# Redesigning an antibody Fv against an Smr domain protein

The starting design is an antibody Fv that sits across several loops and adjoining helical residues of its target, an Smr domain-containing protein from the PVC group of bacteria. All structures and outcomes here come from model predictions, and none from experiment.

Target sequence: MRTIPEYDLHPRGTHVDAALASLERYVSSARAHGPALFAVITGYGSGGGTSRIKEAVLAACAVYRRQNHIRGYLDGEYAGDIFSMQALAFPRLAELPPLYKRSPNPGLVFICI

Starting design: VH: QVQLQQSGADLVRPGASVKLSCTASGFTVTNNYIHWVKQRPEQGLEWIGRILPKYSFTKYAPKFQDKATLTADTSSNTAYLQLSSLTSEDTAVYYCGRIDENESWGQGTTLTVSS VL: DIVMTQSQKLMSTSVGDRVSITCKASQIIIIVVAWYQQKPGQSPKPLIYLASNRFTGVPDRFTGSGSGTDFTLTINNVQSDDLADYFCLQRYSDPLTFGAGTKLELK

Co-folded model of the target and the binder:
Amino acid sequence: MRTIPEYDLHPRGTHVDAALASLERYVSSARAHGPALFAVITGYGSGGGTSRIKEAVLAACAVYRRQNHIRGYLDGEYAGDIFSMQALAFPRLAELPPLYKRSPNPGLVFICI
Amino acid sequence: QVQLQQSGADLVRPGASVKLSCTASGFTVTNNYIHWVKQRPEQGLEWIGRILPKYSFTKYAPKFQDKATLTADTSSNTAYLQLSSLTSEDTAVYYCGRIDENESWGQGTTLTVSS
Amino acid sequence: DIVMTQSQKLMSTSVGDRVSITCKASQIIIIVVAWYQQKPGQSPKPLIYLASNRFTGVPDRFTGSGSGTDFTLTINNVQSDDLADYFCLQRYSDPLTFGAGTKLELK
Repeated sequence: MRTIPEYDLHPRGTHVDAALASLERYVSSARAHGPALFAVITGYGSGGGTSRIKEAVLAACAVYRRQNHIRGYLDGEYAGDIFSMQALAFPRLAELPPLYKRSPNPGLVFICI
Repeated sequence: QVQLQQSGADLVRPGASVKLSCTASGFTVTNNYIHWVKQRPEQGLEWIGRILPKYSFTKYAPKFQDKATLTADTSSNTAYLQLSSLTSEDTAVYYCGRIDENESWGQGTTLTVSS
Repeated sequence: DIVMTQSQKLMSTSVGDRVSITCKASQIIIIVVAWYQQKPGQSPKPLIYLASNRFTGVPDRFTGSGSGTDFTLTINNVQSDDLADYFCLQRYSDPLTFGAGTKLELK
């Protein structure tokens, strides 16, 4: 797998509720039709911290994981961190294109069906 | 050869600010988390925070939120720790480091805050 | 914040001995712990990650074990070069936190 889809959840000042609605649509579509591994773009805070959208997306992914709607998710902040259980526990880590590990992007969340 | 070179020892007065530097060679800071750690004999090692320079993405330990500011200059391949409103509690050795599979630590900078 | 407790501050040993240094987390951290060695005047040196994996170049007489809350660094066949301070570090959640350290010295 050379590349994975990236779906933007925050175009043009998107509110958290709209971002979560888009996330649900992408997850539902992926469960039915693929892809088995994709990224969502959440952005990051203007002060260099975690955005409100990213916080909400991570919380939603935790719910989806508990419901077995997804197999796992990985915060892009930790994608290249081999000393982190979050990365090692991600089911399709080996399929993740190396660029995401070599150049971590805290504005992404990876989702595996 | 991977190396992190820190600025030299510093003696400062209470109430001042200081900016400590950490320059990388053998790798670029741009895509690597650079961590900062404080060490005092009585309190051991304390994590201050980390920066990912490409995005200016920072995380701080709550204890250091109002004390420390992490920045980086990718053109000079250098990370910085700024400490404000210095007190005697800030007297310590400060390390920068990559805390990953290619782990590397700077040699440390001794900061002494004395009147 | 997760507190990492190293109950032994100082341990005396002899060359050739087996030494076990313990670290206890204030909550379950699964296996997300690392161990560091620090000699006087030097920066910390990584030994172990994810409780039991050695960093490249670390002698196999250093072994890590444990899961959940209780972790152990074991040094078999202690050498004089192993006399140092040893710290655990949790990377399970921010802020990252270190144990207070255990100093290993000769009898």

Numbering runs sequentially along each chain. The heavy chain, mainly through CDR-H1 and CDR-H2, covers target Glu77, the glycine-rich loop around Gly48 and the stretch from Ser103 to Pro106. The light chain meets target Asp81, Phe83, Met85 and Leu88. Each variant is built on the best design so far and compared with it.

## 1. Heavy Glu103→Asp

Heavy Glu103, in CDR-H3, has no steady contact with the target. Does shortening it improve predicted binding?

Yes, and Asp103 is carried forward. It keeps the negative charge and makes no steady contact either, so the contacts do not explain the gain.

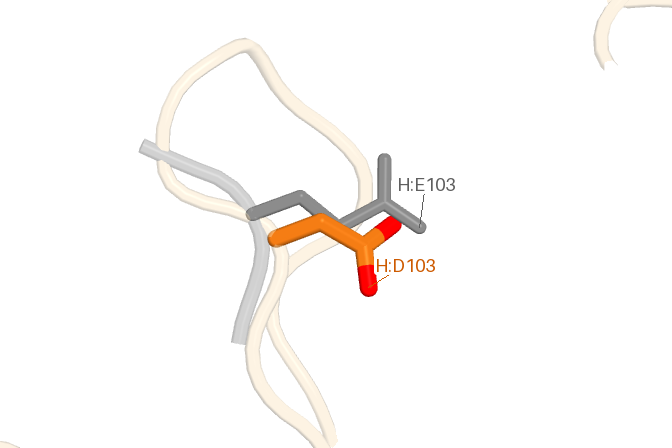
Heavy Glu103→Asp, with the old side chain gray and the new one orange; target residues, blue in these close-ups, are too distant to appear. Only one of the repeated predictions is pictured each time, with dashes for its possible hydrogen bonds; the text follows the consensus of the predictions, so the two can differ.

## 2. Heavy Tyr33→Phe / heavy Phe57→Ile / light Asn53→Lys

Heavy Tyr33 hydrogen-bonds to the backbone of target Glu77 and touches Pro104. Heavy Phe57 rests against target Gly49, Glu77 and Pro106, while light Asn53 has no steady partner. Is this variant predicted to bind less or more avidly?

Far less avidly, with no reliable placement on the target. Losing the tyrosine hydroxyl or the flat ring at heavy 57 could be responsible, but the replacements cannot be judged separately.

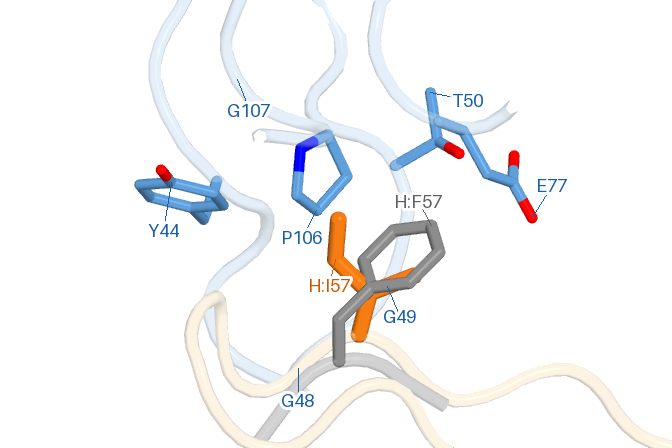
Heavy Phe57→Ile, overlaid on the earlier pose, near target Gly49, Glu77 and Pro106.

## 3. Heavy Tyr33→Gly / heavy Thr58→Tyr / light Ile31→Tyr

Heavy Tyr33 contacts target Glu77 and Pro104, heavy Thr58 shares a backbone hydrogen bond with target Gly48, and light Ile31 has no steady contact. Do these replacements favour or disfavour modelled binding?

They strongly disfavour it. Heavy Tyr58 keeps the backbone bond and adds a hydrogen bond to target Gly47, and light Tyr31 grazes target Leu88. However, heavy Gly33 holds nothing, the pose shifts, and heavy Tyr55 loses its bond to target Asn105. The new contacts apparently cannot make up for this.

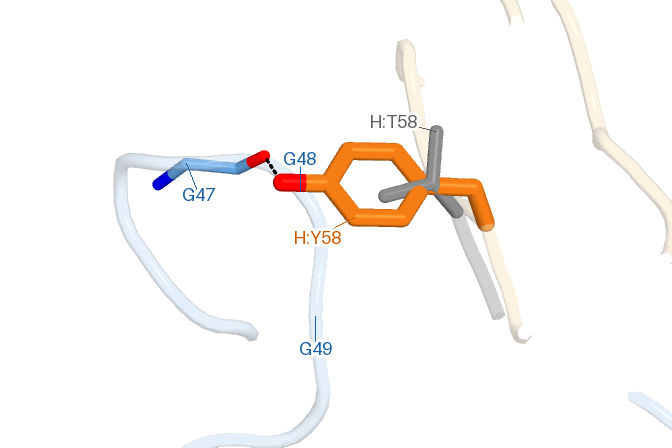
Heavy Thr58→Tyr beside target Gly47, Gly48 and Gly49.

## 4. Heavy Leu52→Tyr / light Tyr92→Leu

Heavy Leu52 lies against target Pro104 and Pro106; light Tyr92, in CDR-L3, has no steady partner. Is predicted binding impaired by these replacements?

Yes, severely, and the model finds no convincing pose. A tyrosine may be too bulky beside the two prolines, though the light-chain replacement could also matter.

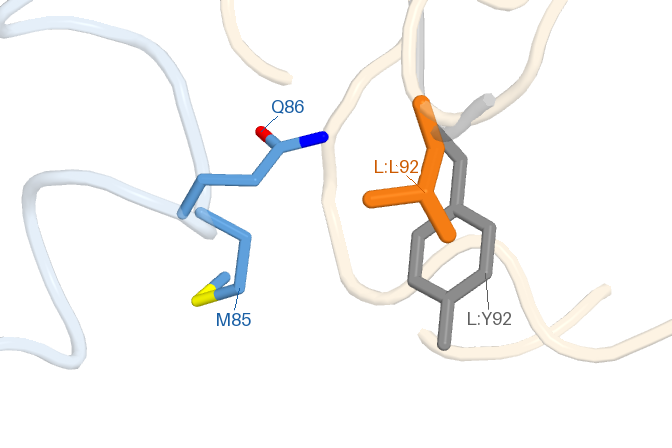
Light Tyr92→Leu, overlaid on the earlier pose, near target Met85 and Gln86.

## 5. Heavy Phe57→Arg

Heavy Phe57, in CDR-H2, lies against target Gly49, Glu77 and Pro106. With arginine here, is modelled binding tightened or loosened?

Greatly loosened, by the look of it, and the pose becomes uncertain. Although Glu77 offers an opposite charge nearby, this single replacement suggests that the glycine and proline surface needs a flat ring more than a flexible, charged chain.

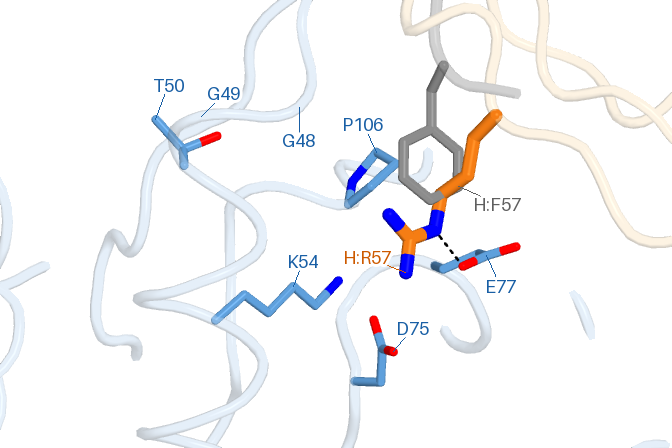
Heavy Phe57→Arg among target Gly49, Asp75, Glu77 and Pro106.

## 6. Heavy Tyr33→Leu / heavy Ser56→Gly / light Ile30→Leu

Heavy Tyr33 bonds to the backbone of target Glu77, heavy Ser56 brushes target Gly48, and light Ile30 touches target Met85. Do these replacements improve predicted binding?

No, they make it much worse, leaving no dependable pose. Leucine at heavy 33 cannot donate a side-chain hydrogen bond, a plausible cause that this variant does not isolate.

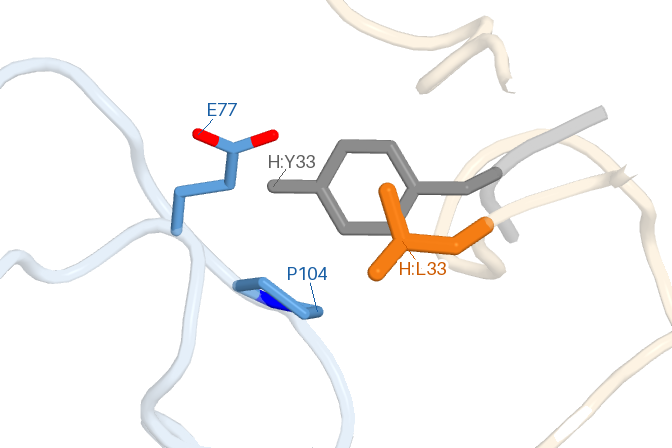
Heavy Tyr33→Leu beside target Glu77 and Pro104.

## 7. Heavy Arg50→Ala / heavy Tyr55→Gly / light Arg91→Leu

Heavy Arg50 forms a salt bridge with target Glu77 and a hydrogen bond with Tyr78. Heavy Tyr55 covers target Tyr44, Asn105 and Pro106, and light Arg91 pairs with target Asp81. Should this variant be expected to bind less or more avidly?

Far less avidly; the model cannot place it with confidence. Two positive charges and a broad ring disappear together, and any of these losses could contribute.

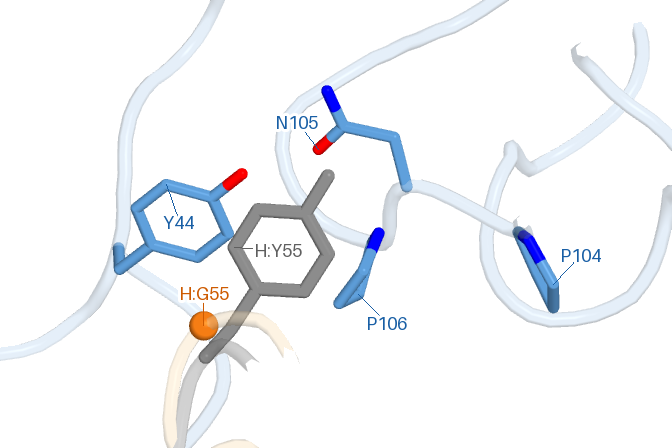
Heavy Tyr55→Gly, overlaid on the earlier pose, near target Tyr44, Asn105 and Pro106.

## 8. Heavy Tyr55→Phe / heavy Ser56→Ala / light Ile30→Tyr

Heavy Tyr55 both packs and hydrogen-bonds at target Asn105, heavy Ser56 skims target Gly48, and light Ile30 meets target Met85. Do these replacements favour or disfavour computed binding?

They do neither, and are not kept. Heavy Phe55 loses the hydrogen bond but still covers target Tyr44, Asn105 and Pro106, suggesting that the ring matters more than its hydroxyl. Heavy Ala56 only brushes the glycine loop, and light Tyr30 maintains contact with target Met85.

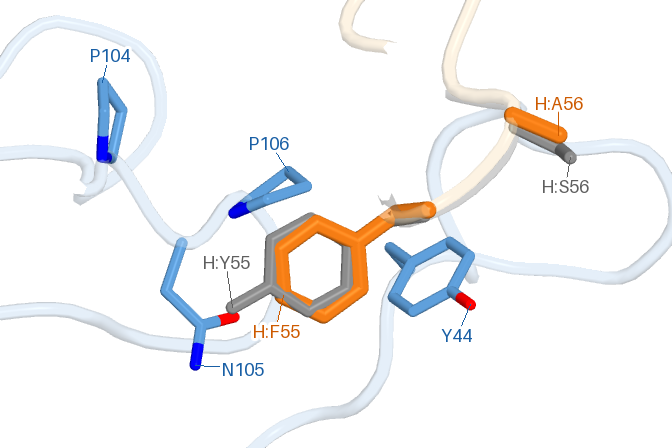
Heavy Tyr55→Phe / Ser56→Ala with target Tyr44, Pro104, Asn105 and Pro106.

## 9. Heavy Asn31→Ala

Heavy Asn31, in CDR-H1, touches target Ser103 and hydrogen-bonds to it. Is predicted binding impaired by alanine?

Yes, it is impaired. Ala31 still touches the serine, and light Phe55 gains contact with target Phe83, but the hydrogen bond is gone. That polar link probably accounts for the difference.

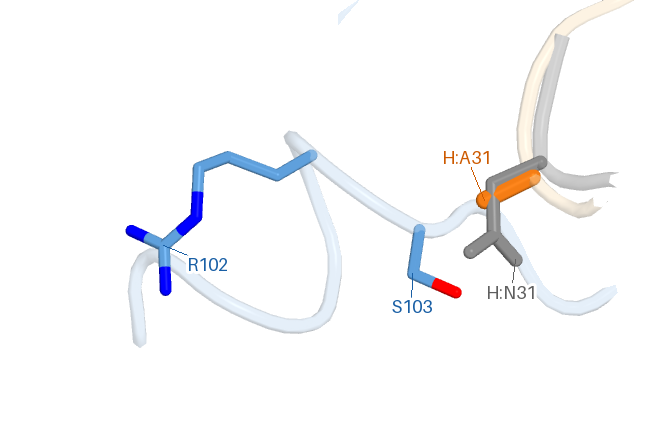
Heavy Asn31→Ala beside target Arg102 and Ser103.

## 10. Heavy Ser56→Lys / heavy Phe57→Lys / light Asp94→Asn

Heavy Ser56 grazes target Gly48, and heavy Phe57 covers target Gly49, Glu77 and Pro106. Light Asp94 hydrogen-bonds to target Tyr78 but lies near the like charge of Glu77. With these replacements, is modelled binding tightened or loosened?

Much loosened, it seems, with no settled pose. Any relief of repulsion is probably outweighed by losing the ring at heavy 57, as the arginine variant suggests.

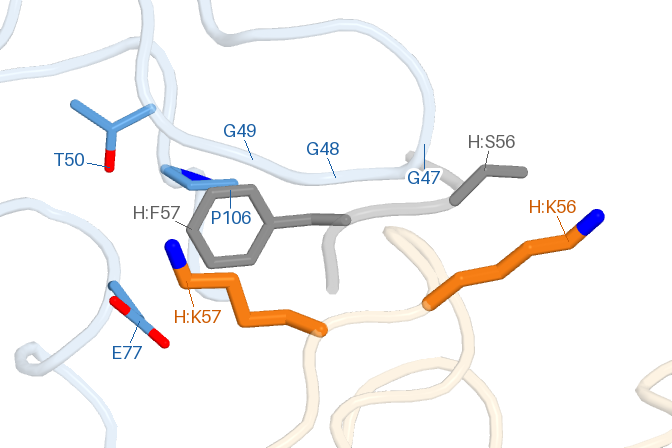
Heavy Ser56→Lys / Phe57→Lys near target Gly48, Gly49, Glu77 and Pro106.

## 11. Light Ile30→Asp

Light Ile30, in CDR-L1, rests on target Met85. Does aspartate improve predicted binding?

No, it is roughly neutral, so isoleucine stays. Asp30 scarcely reaches Met85; elsewhere, light Phe55 gains contact with target Phe83 and light Asp94 loses its bond to target Tyr78. Hydrophobic packing at light 30 seems to contribute little.

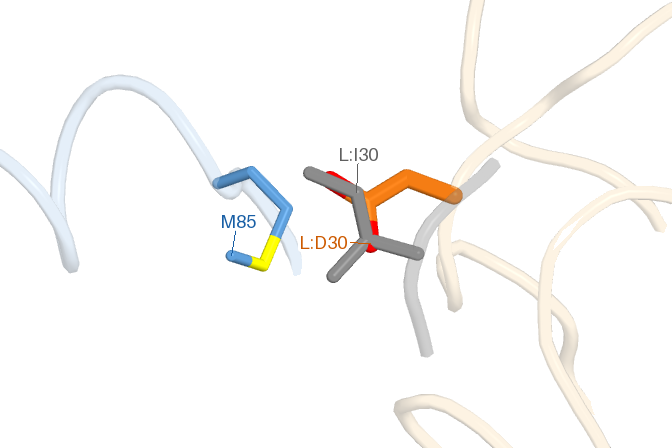
Light Ile30→Asp beside target Met85.

## 12. Heavy Tyr33→Lys / light Ile30→Thr

Heavy Tyr33 bonds to the backbone of target Glu77 and touches Pro104, while light Ile30 contacts target Met85. Is this variant predicted to bind less or more avidly?

More avidly, and both replacements are carried forward. Heavy Lys33 keeps the backbone bond and adds salt bridges to target Glu77 and Asp81; light Thr30 still touches target Met85. Nearby contacts rearrange, with heavy Tyr55 trading its bond to target Asn105 for one to Tyr44. Lysine's charge is a likely reason, since it can donate a hydrogen bond and pair with both acids, but it is not tested alone.

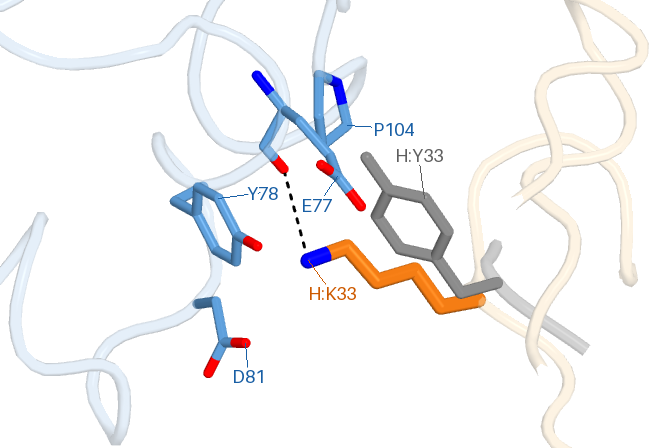
Heavy Tyr33→Lys with target Glu77, Tyr78, Asp81 and Pro104.

## 13. Heavy Arg50→Glu / light Phe55→Leu / light Arg91→Ile

Heavy Arg50 engages target Glu77 and Tyr78, light Phe55 touches target Phe83, and light Arg91 pairs with target Asp81. Do these replacements favour or disfavour modelled binding?

They heavily disfavour it, and no trustworthy pose emerges. Removing both arginines while putting an acid beside Glu77 probably turns attraction into repulsion.

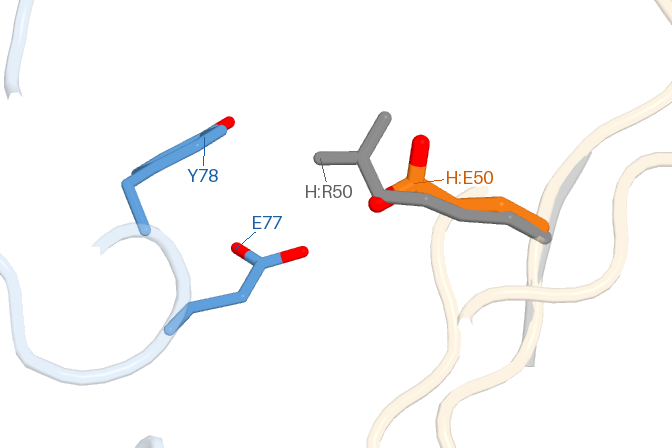
Heavy Arg50→Glu, overlaid on the earlier pose, near target Glu77 and Tyr78.

## 14. Heavy Phe57→Val / heavy Thr58→Ser / light Arg91→Asn

Heavy Phe57 now touches target Tyr44, Glu77 and Pro106, heavy Thr58 bonds to the backbone of target Gly48, and light Arg91 pairs with target Asp81. Is predicted binding impaired by these replacements?

Yes, greatly. Heavy Val57 no longer reaches target Glu77, and heavy Ser58 only skims Gly48. Light Asn91 bonds to the backbone of target Phe83 but forms no salt bridge, and heavy Lys33 loses its bridge to Glu77. These losses probably add up.

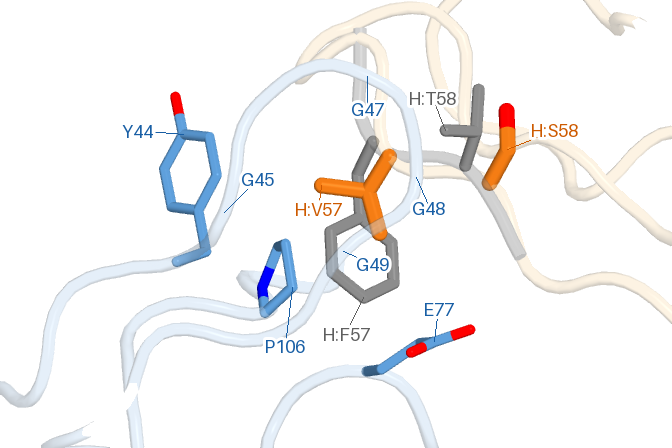
Heavy Phe57→Val / Thr58→Ser with target Tyr44, Gly48, Glu77 and Pro106.

## 15. Heavy Lys33→Glu / light Arg91→His

Heavy Lys33 bridges target Glu77 and Asp81, and light Arg91 also pairs with Asp81. With these replacements, is computed binding tightened or loosened?

Sharply loosened, by all appearances, with no reliable pose. Glutamate would face two acids, and histidine, shorter and mostly uncharged, is unlikely to stand in for arginine.

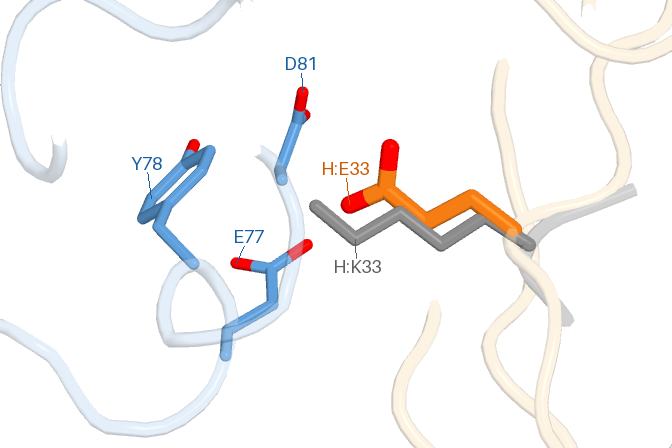
Heavy Lys33→Glu, overlaid on the earlier pose, near target Glu77, Tyr78 and Asp81.

## 16. Light Thr30→Asp / light Tyr49→Met / light Arg91→Lys

Light Thr30 touches target Met85, light Tyr49 in the framework lies against target Phe83, and light Arg91 pairs with target Asp81. Do these replacements improve predicted binding?

Yes, by a wide margin, and all three are carried forward. Asp30 and Met49 keep their predecessors' partners. Lys91 retains the salt bridge, packs against Phe83 and bonds to its backbone. Heavy Ile99 and light Val32 also reach that ring as heavy Glu101 and light Phe55 leave it, and heavy Lys59 moves from target Glu77 to Thr50. A better fit around Phe83 may explain the gain, though no single replacement can take the credit.

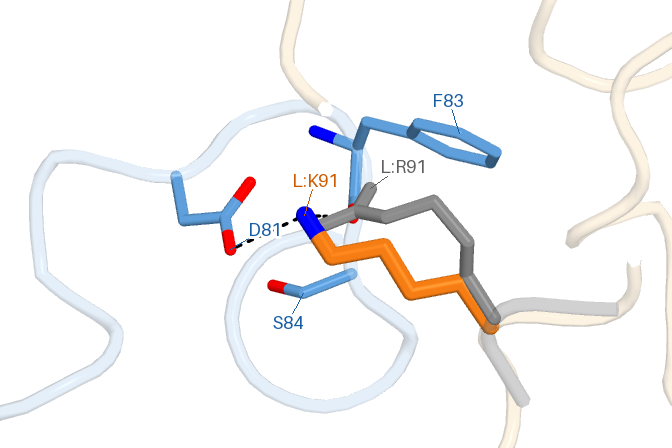
Light Arg91→Lys with target Asp81, Phe83 and Ser84.

## 17. Heavy Phe57→Tyr

Heavy Phe57 now contacts target Tyr44, Gly48, Gly49, Glu77 and Pro106. Is the tyrosine variant expected to bind less or more avidly?

About equally avidly, so phenylalanine stays. Tyr57 keeps Tyr44, Glu77 and Pro106 and adds a hydrogen bond to target Thr50. It leaves the glycines, however, and heavy Thr58 loses its backbone bond to target Gly48, so gains and losses may cancel.

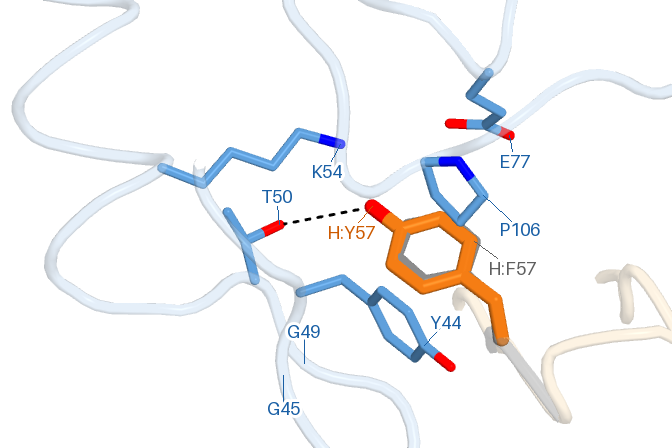
Heavy Phe57→Tyr with target Tyr44, Gly49, Thr50, Glu77 and Pro106.

## The best design and what the target wants

The best design overall is variant 16, carrying heavy Tyr33→Lys / Glu103→Asp and light Ile30→Asp / Tyr49→Met / Arg91→Lys. Its interface is confidently modelled, and it is predicted to bind far better than the starting design.

Final design: VH: QVQLQQSGADLVRPGASVKLSCTASGFTVTNNKIHWVKQRPEQGLEWIGRILPKYSFTKYAPKFQDKATLTADTSSNTAYLQLSSLTSEDTAVYYCGRIDENDSWGQGTTLTVSS VL: DIVMTQSQKLMSTSVGDRVSITCKASQIIDIVVAWYQQKPGQSPKPLIMLASNRFTGVPDRFTGSGSGTDFTLTINNVQSDDLADYFCLQKYSDPLTFGAGTKLELK

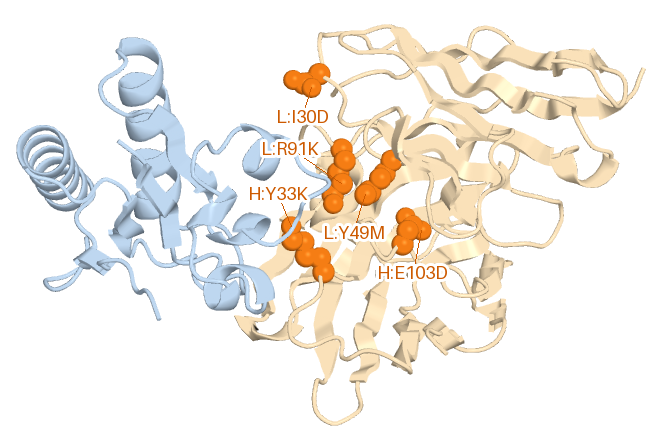
The final complex, with the target pale blue, the binder pale orange and side chains that differ from the start as orange spheres.

The predictions favour positive charges facing target Glu77 and Asp81: lysine at heavy 33, arginine at heavy 50 and lysine at light 91. They favour an aromatic ring at heavy 55 and 57 over target Tyr44 and Pro106, with heavy Leu52 beside the prolines. Heavy Asn31 and Thr58 supply hydrogen bonds to target Ser103 and Gly48. Target Phe83 appears to suit a nonpolar surround, provided by heavy Ile99 and light Val32, Ala34, Met49 and Leu50, while light 30 accepts varied side chains.

The predictions argue against giving up the ring at heavy 57 or the hydrogen bond at heavy 31. They also discourage acids at heavy 33 or 50 and uncharged residues at heavy 50 or light 91, although these are only ever tested alongside other replacements.